Target, TBC1 domain family member 13: MIIKPGSEVKSEETVSDHPLNPNPDSEWCVYFKDNEKLLQIDKDCRRLYPELEFFQKATRFPCERLTNTENGIGALRKRVENCYLESHTVSRSRLGVTKMDTTRHKTGDSRPFHTLGESEEAHWEVVERMLFIYAKLNPGIQYVQGMNELLGPLYFTMASDPNLEWAQHAEADSFYCFTSLMAEVRDNFIKSLDDSICGIGGNMHILMSSLRDSDPAVHQHLLSQHIKPEFFAFRWITLLLSQEFELPDVLRLWDSLFSDSQRFGFLVDVCCAMIRLVRRNVLKNDFASNMKLLQNYPPSTSIEEVIRAAIKSRKP

Starting design, a 67-residue minibinder: MEFDDFLLFLASALKALLKKNPNDEEKKKANEIIEEFRKAARSSDRPEMRKIFSRLFIELFILIISS

Predicted structure:
């Protein structure tokens, strides 16, 4: 545990902030929580969309203010490195500094891996910075695994814009969009004594009610197998289906979701449509096959058919 | 959340972090950015607010990391 040098003067004004204080906002608790969250953020960001080179490449718009100061990118990298050492977790090197990456790329061919200089930032590092700022600015929720899967597509879209006037602002723009998105969906990420009923649990109940009304046979079959929506729809709803489809389809779906005037009520309609589109398999499958089907939803399913089915099931 | 409300939130967060930062030069620079933002927000100058947003975000990061 590390005490910040300047806090002693202010701690005299905050009578309740003692080292043994169980208050989650105490200086001691905040410091430990920050480091735990940063470690988790780093792990999640390093593996963002590993099938794409994009997140491992250097951004075209590095922030000179952050690359030229001891309190910038280097400081964040050092803090993360220390978190790995203290956690006894195996540290994964930045792409540009790994010692084990010397054989196939020594022949002078810089593809597919590019060694990054110390003043360069990988796109995943930009996402990491944004998530750490978000967690610090939103202490009621901080960072929950999965937020990287919400921010990643937003940042990718904006940073990949062929218009450089727009792309140069991708970090700021995606952070704004992410914060706005989180304001609408944060209840899905908030833990409570019985959070499954008030937040995410409410949406899962609506999903199953919609399924009962639109496809009673499928609903009854899942019920008879004791397949609860928590087993598959928690991920579907909290991550806005971002783990169920490839990125192009996710972006297509998100265009429809974000234009929805009912603040993502359409998301539940889409989830219901997804189950109904695989009804033939659901009705013939046993428990294990259905769990596998719903937890590994076929990515080859046409996103346009899903969207069309969800729209058709919508009632005025 | 409206963009104007979001920028006011960031400005408020920056002010809160500055009260804990002992570096007077960083405080002065950040206060200048906040004042530029407040002027742009009062005049509803959205292109200017977007430029200031990018600078404000960077200063927030530096303060958070250096704390």
């Amino acid at each position: 545990m590390i005490i910040k040098p300047g806090s002693e003067v202010k701690s005299e004004e905050t009578v309740s902030d003692h080292p043994l204080n169980p208050n989650p906002d105490s200086e001691w608790c905040v410091y430990f929580k920050d480091n735990e969250k940063l470690l988790q953020i780093d792990k999640d960001c390093r593996r963002l969309y590993p099938e794409l080179e994009f997140f491992q490449k250097a951004t075209r718009f590095p922030c000179e203010r952050l690359t030229n100061t001891e309190n910038g990118i280097g400081a964040l990298r050092k803090r993360v490195e220390n978190c790995y050492l203290e956690s006894h977790t195996v540290s994964r090197s930045r792409l540009g500094v790994t010692k084990m990456d010397t054989t196939r790329h020594k022949t002078g061919d810089s593809r597919p891996f590019h060694t990054l200089g110390e003043s360069e930032e990988a796109h995943w590092e930009v996402v990491e910075r944004m998530l750490f700022i978000y967690a610090k600015l939103n202490p009621g929720i901080q960072y929950v695994q999965g937020m990287n899967e919400l921010l990643g597509p937003l940042y990718f879209t904006m940073a990949s814009d062929p218009n450089l006037e727009w792309a140069q602002h991708a970090e700021a723009d995606s952070f704004y969009c992410f914060t706005s998105l989180m304001a609408e969906v944060r209840d899905n990420f908030i833990k409570s004594l019985d959070d499954s009923i008030c937040g995410i649990g409410g949406n899962m109940h609506i999903l199953m009610s919609s399924l009962r009304d639109s496809d009673p046979a499928v609903h009854q079959h899942l019920l008879s197998q004791h397949i609860k929506p928590e087993f598959f729809a928690f991920r579907w709803i909290t991550l806005l289906l971002s783990q169920e489809f490839e990125l192009p389809d996710v972006l297509r779906l998100w265009d429809s979701l974000f234009s929805d005037s009912q603040r993502f009520g359409f998301l539940v309609d889409v989830c219901c449509a997804m189950i109904r589109l695989v009804r033939r398999n659901v009705l013939k499958n046993d428990f294990a096959s259905n769990m596998k089907l719903l937890q590994n939803y076929p990515p080859s399913t046409s996103i346009e058919e899903v969207i069309r089915a969800a729209i058709k099931s919508r009632k005025p | 959340m409206e963009f104007d409300d979001f920028l006011l939130f960031l400005a408020s967060a920056l002010k809160a972090l500055l009260k804990k930062n002992p570096n007077d030069e960083e405080k002065k620079k950040a206060n200048e950015i906040i004042e530029e933002f407040r002027k742009a927000a009062r005049s509803s100058d959205r292109p200017e607010m977007r430029k200031i947003f990018s600078r404000l975000f960077i200063e927030l990061f530096i303060l958070i990391i250096s704390s």

The site is largely helical. The binder's third helix lies along a hydrophobic stretch formed by target Leu66, Ala75, Leu76, Phe132 and Ile133, while its first helix meets target Leu137, Phe175, Tyr176 and Thr179. Two salt bridges complete the picture, binder Arg50 with target Asp173 and binder Glu59 with target Arg65.

Every structure and outcome here is a computed view of the interface, not a laboratory result. Each mutant carries swaps in the binder and is compared with the template, the best design up to that point.

## Mutant 1

With Glu2Thr + Phe53Ile + Ser54Gln in place, the binder is predicted to match the template. Position 2, in the N-terminal loop, only grazes target Tyr176 with either side chain. On helix 3, Phe53 rests against target Ala172, which the smaller isoleucine hardly reaches. Ser54 brushes target His169 and Ala172, and glutamine brushes only the latter. Little contact is at stake, and the starting design remains the template.

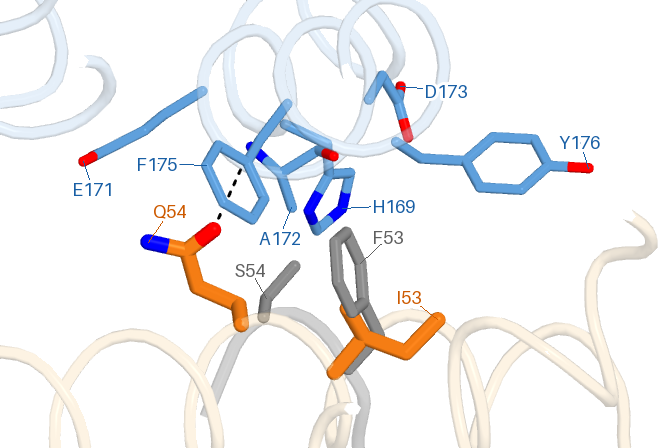
Ser54Gln and Phe53Ile near target His169, Ala172 and Tyr176, with old side chains in gray, new ones in orange and target residues in blue. Each close-up shows one of several predicted models, with close polar atoms joined by dashes; the text goes by what most predictions agree on, which may be fewer bonds.

## Mutant 2

The calculations indicate that Ala13Ser is neutral toward complex formation. This helix 1 position makes only glancing contact with target Leu137 before and after, so a small hydroxyl is probably easy to accommodate. The backbone hydrogen bond from binder Phe3 to target Tyr176 disappears at no evident cost. The swap is not kept.

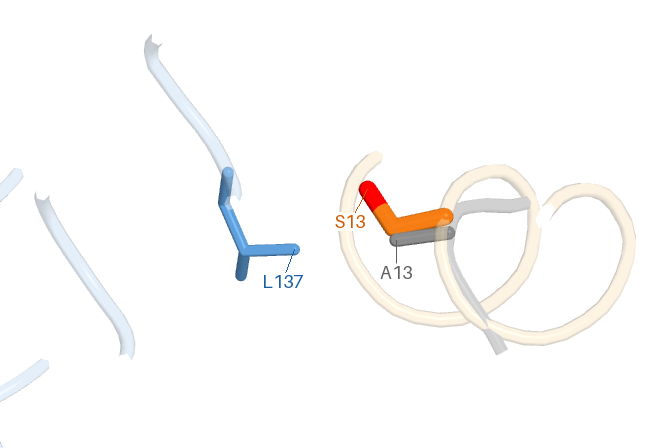
Ala13Ser beside target Leu137.

## Mutant 3

In the Phe9Trp + Ile34Leu + Ile65Met mutant, predicted recognition of the target is better. Trp9, on helix 1, lies against target Leu137 as the phenylalanine did, and position 34, on helix 2, has no consistent contact in either form. Near the end of helix 3, Met65 keeps the isoleucine's contacts with target Ala75 and Leu76 and adds Asn71 and Phe132.

A longer, flexible side chain plausibly fits this surface more fully than a β-branched one, but the swaps arrive together and none can take sole credit. All three enter the template.

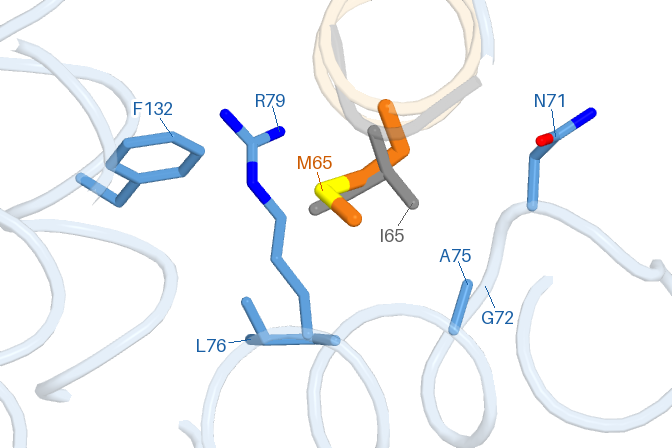
Ile65Met among target Asn71, Ala75, Leu76 and Phe132.

## Mutant 4

For Trp9Arg + Lys29Glu + Met65Phe, the prediction is weaker binding than the template's. Arg9 gives up target Leu137 and finds no stable partner. On helix 2, Glu29 removes the like-charge pairing of Lys29 with target Arg65, but scarcely touches that arginine. Phe65 holds target Ala75 and Leu76 and reaches Arg79, while losing Asn71 and Phe132. Binder Phe61 also slips off target Gly72.

The lost packing at 9 and 65 may outweigh any electrostatic relief, though the three effects cannot be separated. The template stands.

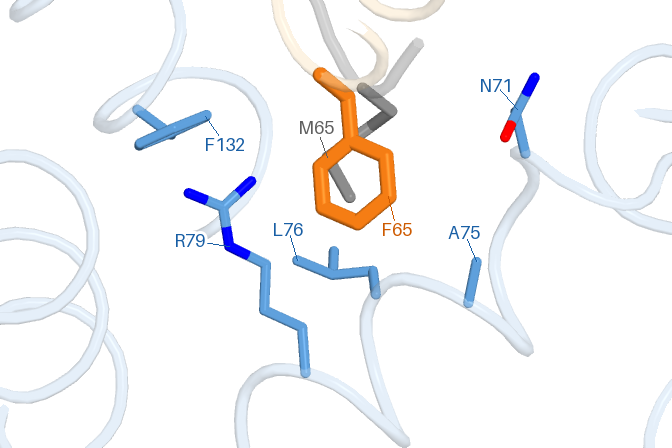
Met65Phe with target Asn71, Ala75, Leu76, Arg79 and Phe132.

## Mutant 5

Phe6Arg is predicted to destabilize the complex severely. Phe6 projects from helix 1 onto target Phe175, Tyr176 and Thr179, and arginine retains only Tyr176. A new contact between binder Met65 and target Arg79 does not compensate. The likely problem is that a charged, strongly hydrated group replaces a nonpolar ring on a largely aromatic patch. The swap is dropped.

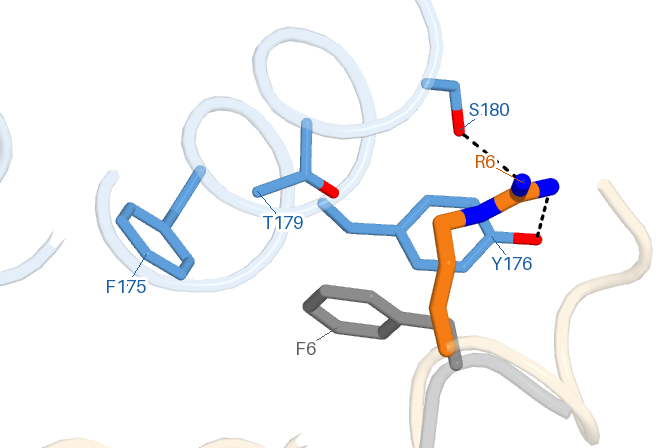
Phe6Arg facing target Phe175, Tyr176 and Thr179.

## Mutant 6

With Phe3Tyr in place, the modelled binder performs about as well as the template. Both rings, at the start of helix 1, pack against target Tyr176, and the backbone hydrogen bond to it persists. The extra hydroxyl finds no partner, and binder Phe53 loses its own contact with that tyrosine. Phe3 stays.

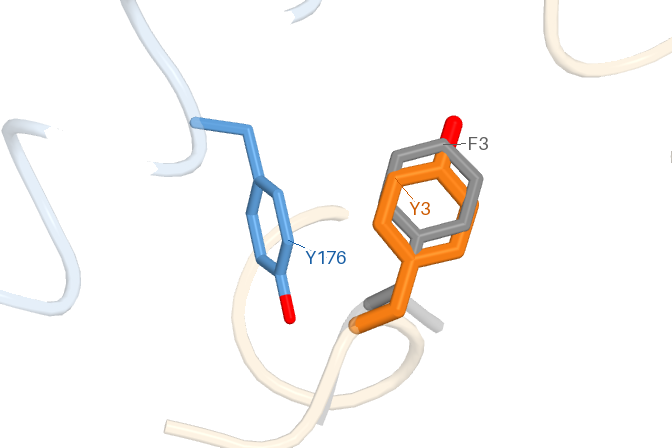
Phe3Tyr next to target Tyr176.

## Mutant 7

By calculation, Lys29Arg + Phe53Val + Ser66Glu neither favors nor disfavors the complex. Arg29 still puts a positive charge against target Arg65. Val53 leaves target Tyr176 and only skims Ala172. At the end of helix 3, Glu66 adds a hydrogen bond to target Asn71, which the serine simply lay against.

Elsewhere, binder Trp9 gains target Thr179, Met65 trades target Asn71 for Arg79, and Phe61 loses target Gly72. The new hydrogen bond brings no net benefit in this company, and the template is unchanged.

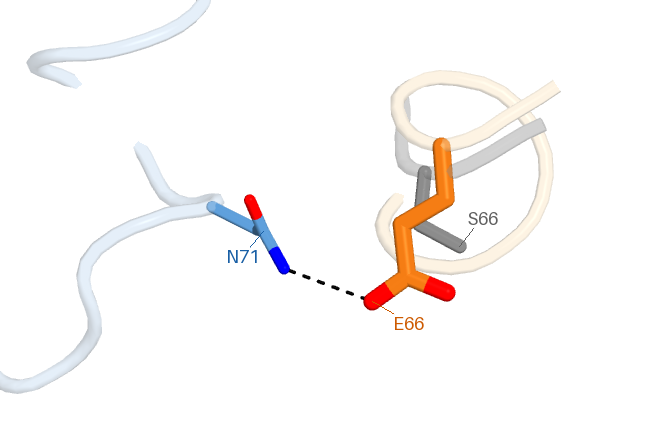
Ser66Glu alongside target Asn71.

## Mutant 8

In the Phe53Val single mutant, predicted recognition is intact. Valine again gives up the ring's packing on target Ala172 and Tyr176, while binder Trp9 picks up target Thr179. Together with the earlier isoleucine, this suggests that the ring at 53 is dispensable, at least when a smaller hydrophobic residue replaces it. With nothing gained, Phe53 is retained.

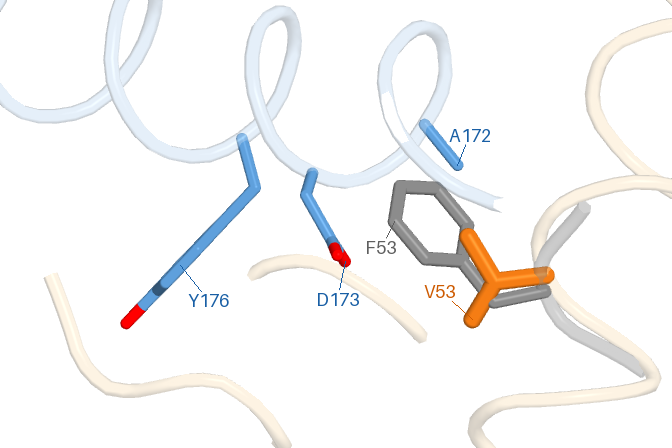
Phe53Val near target Ala172, Asp173 and Tyr176.

## Mutant 9

For Glu2Ala, predicted binding is essentially unchanged. Alanine, like glutamate and threonine before it, has only a marginal contact with target Tyr176. Neither charge nor length seems to matter much at this loop position, and the template keeps Glu2.

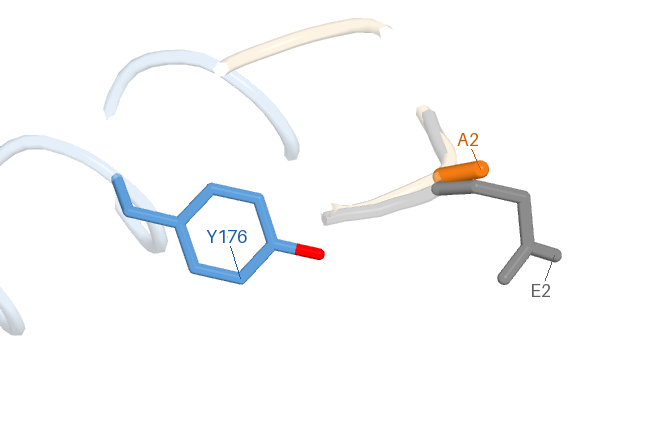
Glu2Ala beside target Tyr176.

## Mutant 10

Phe57Leu is predicted to stabilize the complex. In the middle of helix 3, Phe57 contacts target Met130, Ile133, Glu171 and Phe175. Leucine keeps the last three and exchanges Met130 for Ala172, and the binder shifts on the target.

In the new pose, binder Trp9 packs against target Asn138 and hydrogen bonds to it, and Met1 reaches target Ser180. Binder Met1 and Phe3 lose their backbone hydrogen bonds to target Tyr176, and Phe6 leaves target Phe175. My reading is that the smaller side chain lets the helices settle more comfortably while keeping this spot hydrophobic. Leu57 joins the template.

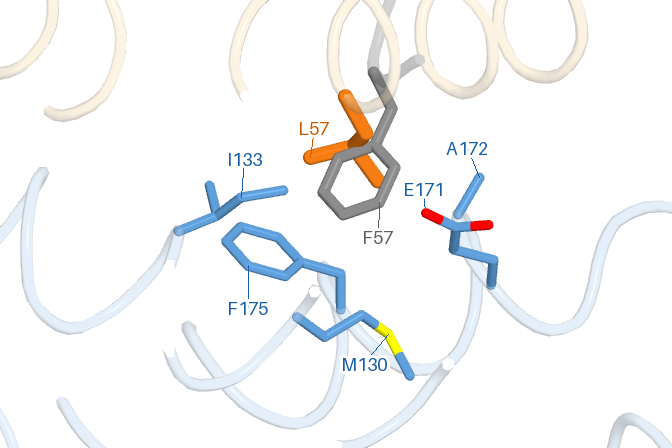
Phe57Leu among target Met130, Ile133, Glu171, Ala172 and Phe175.

## Mutant 11

With Phe6His in place, the binder is expected to fall far short of the template. Histidine keeps both of the phenylalanine's contacts, target Tyr176 and Thr179, and even adds a hydrogen bond to Thr179. Binder Leu60 gains target Ile133 and Leu137, while Met1 loses target Ser180.

The contacts alone do not explain so large a drop. Since arginine also fares badly here, I infer that position 6 needs a nonpolar side chain, and that one hydrogen bond cannot repay the cost of burying a polar ring. Phe6 stays.

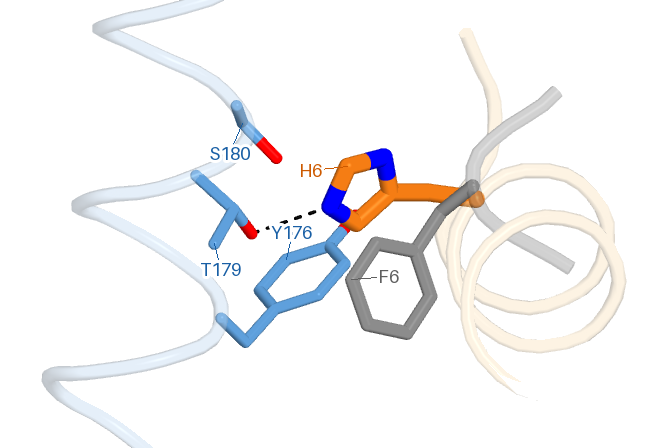
Phe6His against target Tyr176, Thr179 and Ser180.

## Mutant 12

The calculations indicate that Phe53His + Ile62Glu + Ile64Ala strongly disfavors complex formation. All three lie on helix 3. His53 keeps target Ala172 and trades Phe175 for Tyr176. Glu62 forms a salt bridge with target Arg65 but forfeits the isoleucine's packing on Arg65, Leu66 and Thr69. Ala64 still touches target Phe132 and Lys136 but no longer reaches Ile133. On helix 1, Phe3 loses target Tyr176 and Phe6 loses target Thr179.

Stripping hydrophobic surface from this helix probably costs more than the salt bridge returns, although no single swap can be blamed. None is kept.

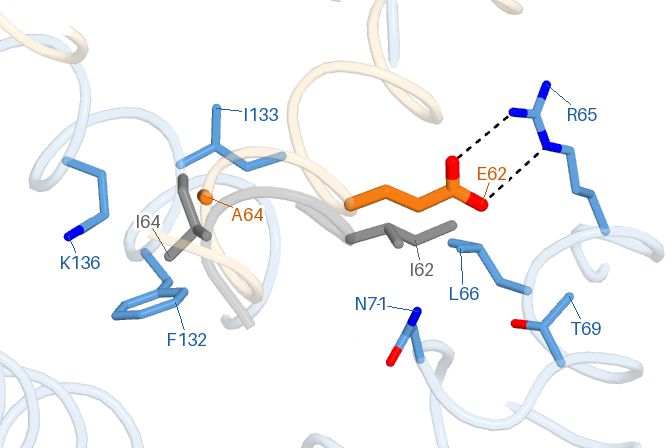
Ile64Ala and Ile62Glu with target Arg65, Leu66, Thr69, Phe132, Ile133 and Lys136.

## Mutant 13

In the Ile58Met mutant, modelled recognition is preserved. Methionine covers the same target residues from helix 3 as isoleucine, Cys63, Arg65 and Leu66, while neighboring binder Leu57 loses target Ile133. The position seems to accept either hydrophobic shape, and the extra length finds no new partner. Ile58 remains.

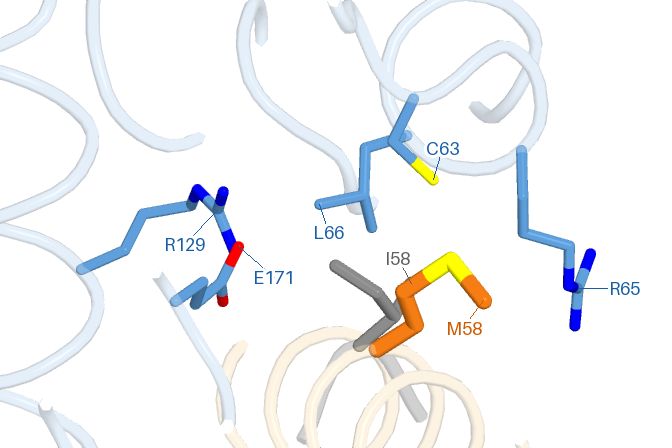
Ile58Met against target Cys63, Arg65 and Leu66.

## Mutant 14

For Phe3Tyr + Glu35Leu + Arg50Trp, predicted binding is weakened. Tyr3 still rests on target Tyr176, and position 35, on helix 2, has no persistent contact either way. On helix 3, Trp50 keeps packing on target His169 and Asp173 and gains Ala172 and Tyr176, but loses Trp166 and the salt bridge to Asp173. Binder Leu57 also loses target Ile133, and Met65 loses target Arg79.

Because Phe3Tyr was neutral on an earlier template, the broken salt bridge is the natural suspect, though an indirect effect of Glu35Leu cannot be excluded. The template stands.

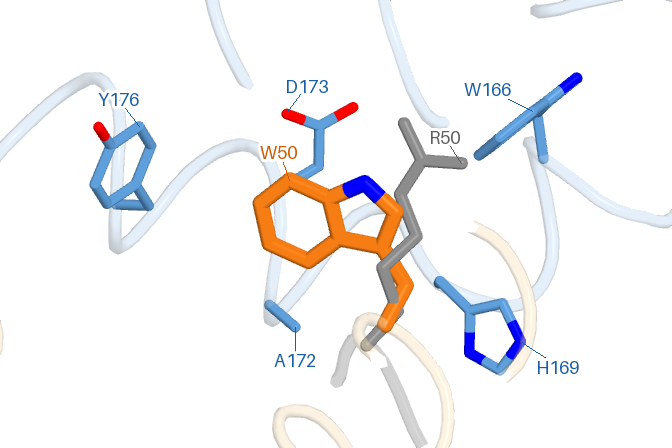
Arg50Trp among target Trp166, His169, Ala172, Asp173 and Tyr176.

## The resulting design

The best design is mutant 10, which carries Phe9Trp + Ile34Leu + Phe57Leu + Ile65Met. It is predicted to bind far better than the starting design, and its interface is modelled with confidence.

Final sequence: MEFDDFLLWLASALKALLKKNPNDEEKKKANEILEEFRKAARSSDRPEMRKIFSRLLIELFILIMSS

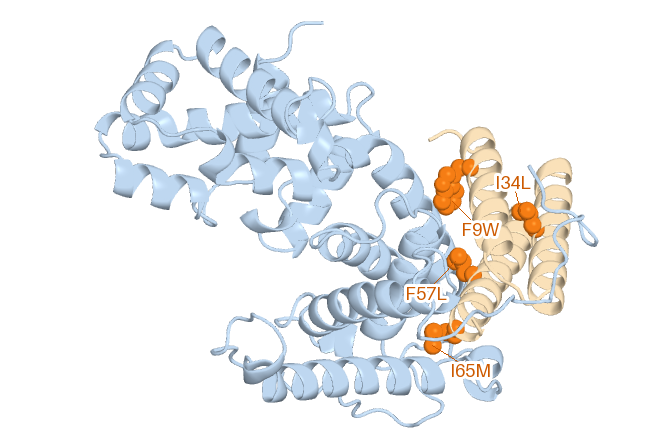
The whole final complex, with the target in pale blue, the binder in pale orange and the side chains that differ from the start as orange spheres.

## What this target wants

The predictions favor a well-fitted hydrophobic face on helix 3. Leucine beats phenylalanine at binder position 57, against target Ile133 and Phe175, and position 58 takes isoleucine or methionine. Phe61, never varied, spans target Leu66, Leu76 and Ile133. Ile62, Ile64 and Met65 complete the face, though the support for each comes from combined swaps.

On helix 1, the clearest preference is for phenylalanine at 6, over target Tyr176 and Thr179. Tryptophan at 9 suits target Leu137 and Asn138, and Arg50 on helix 3 appears worth keeping opposite target Asp173. Binder positions 2, 3, 13 and 53 tolerate modest swaps without predicted gain.

The predictions argue against polar or charged residues at 6 and, less directly, against a charge at 9 or 62, a truncated side chain at 64, or loss of the salt bridge at 50. Above all, they discourage giving up hydrophobic packing for an extra hydrogen bond or ion pair.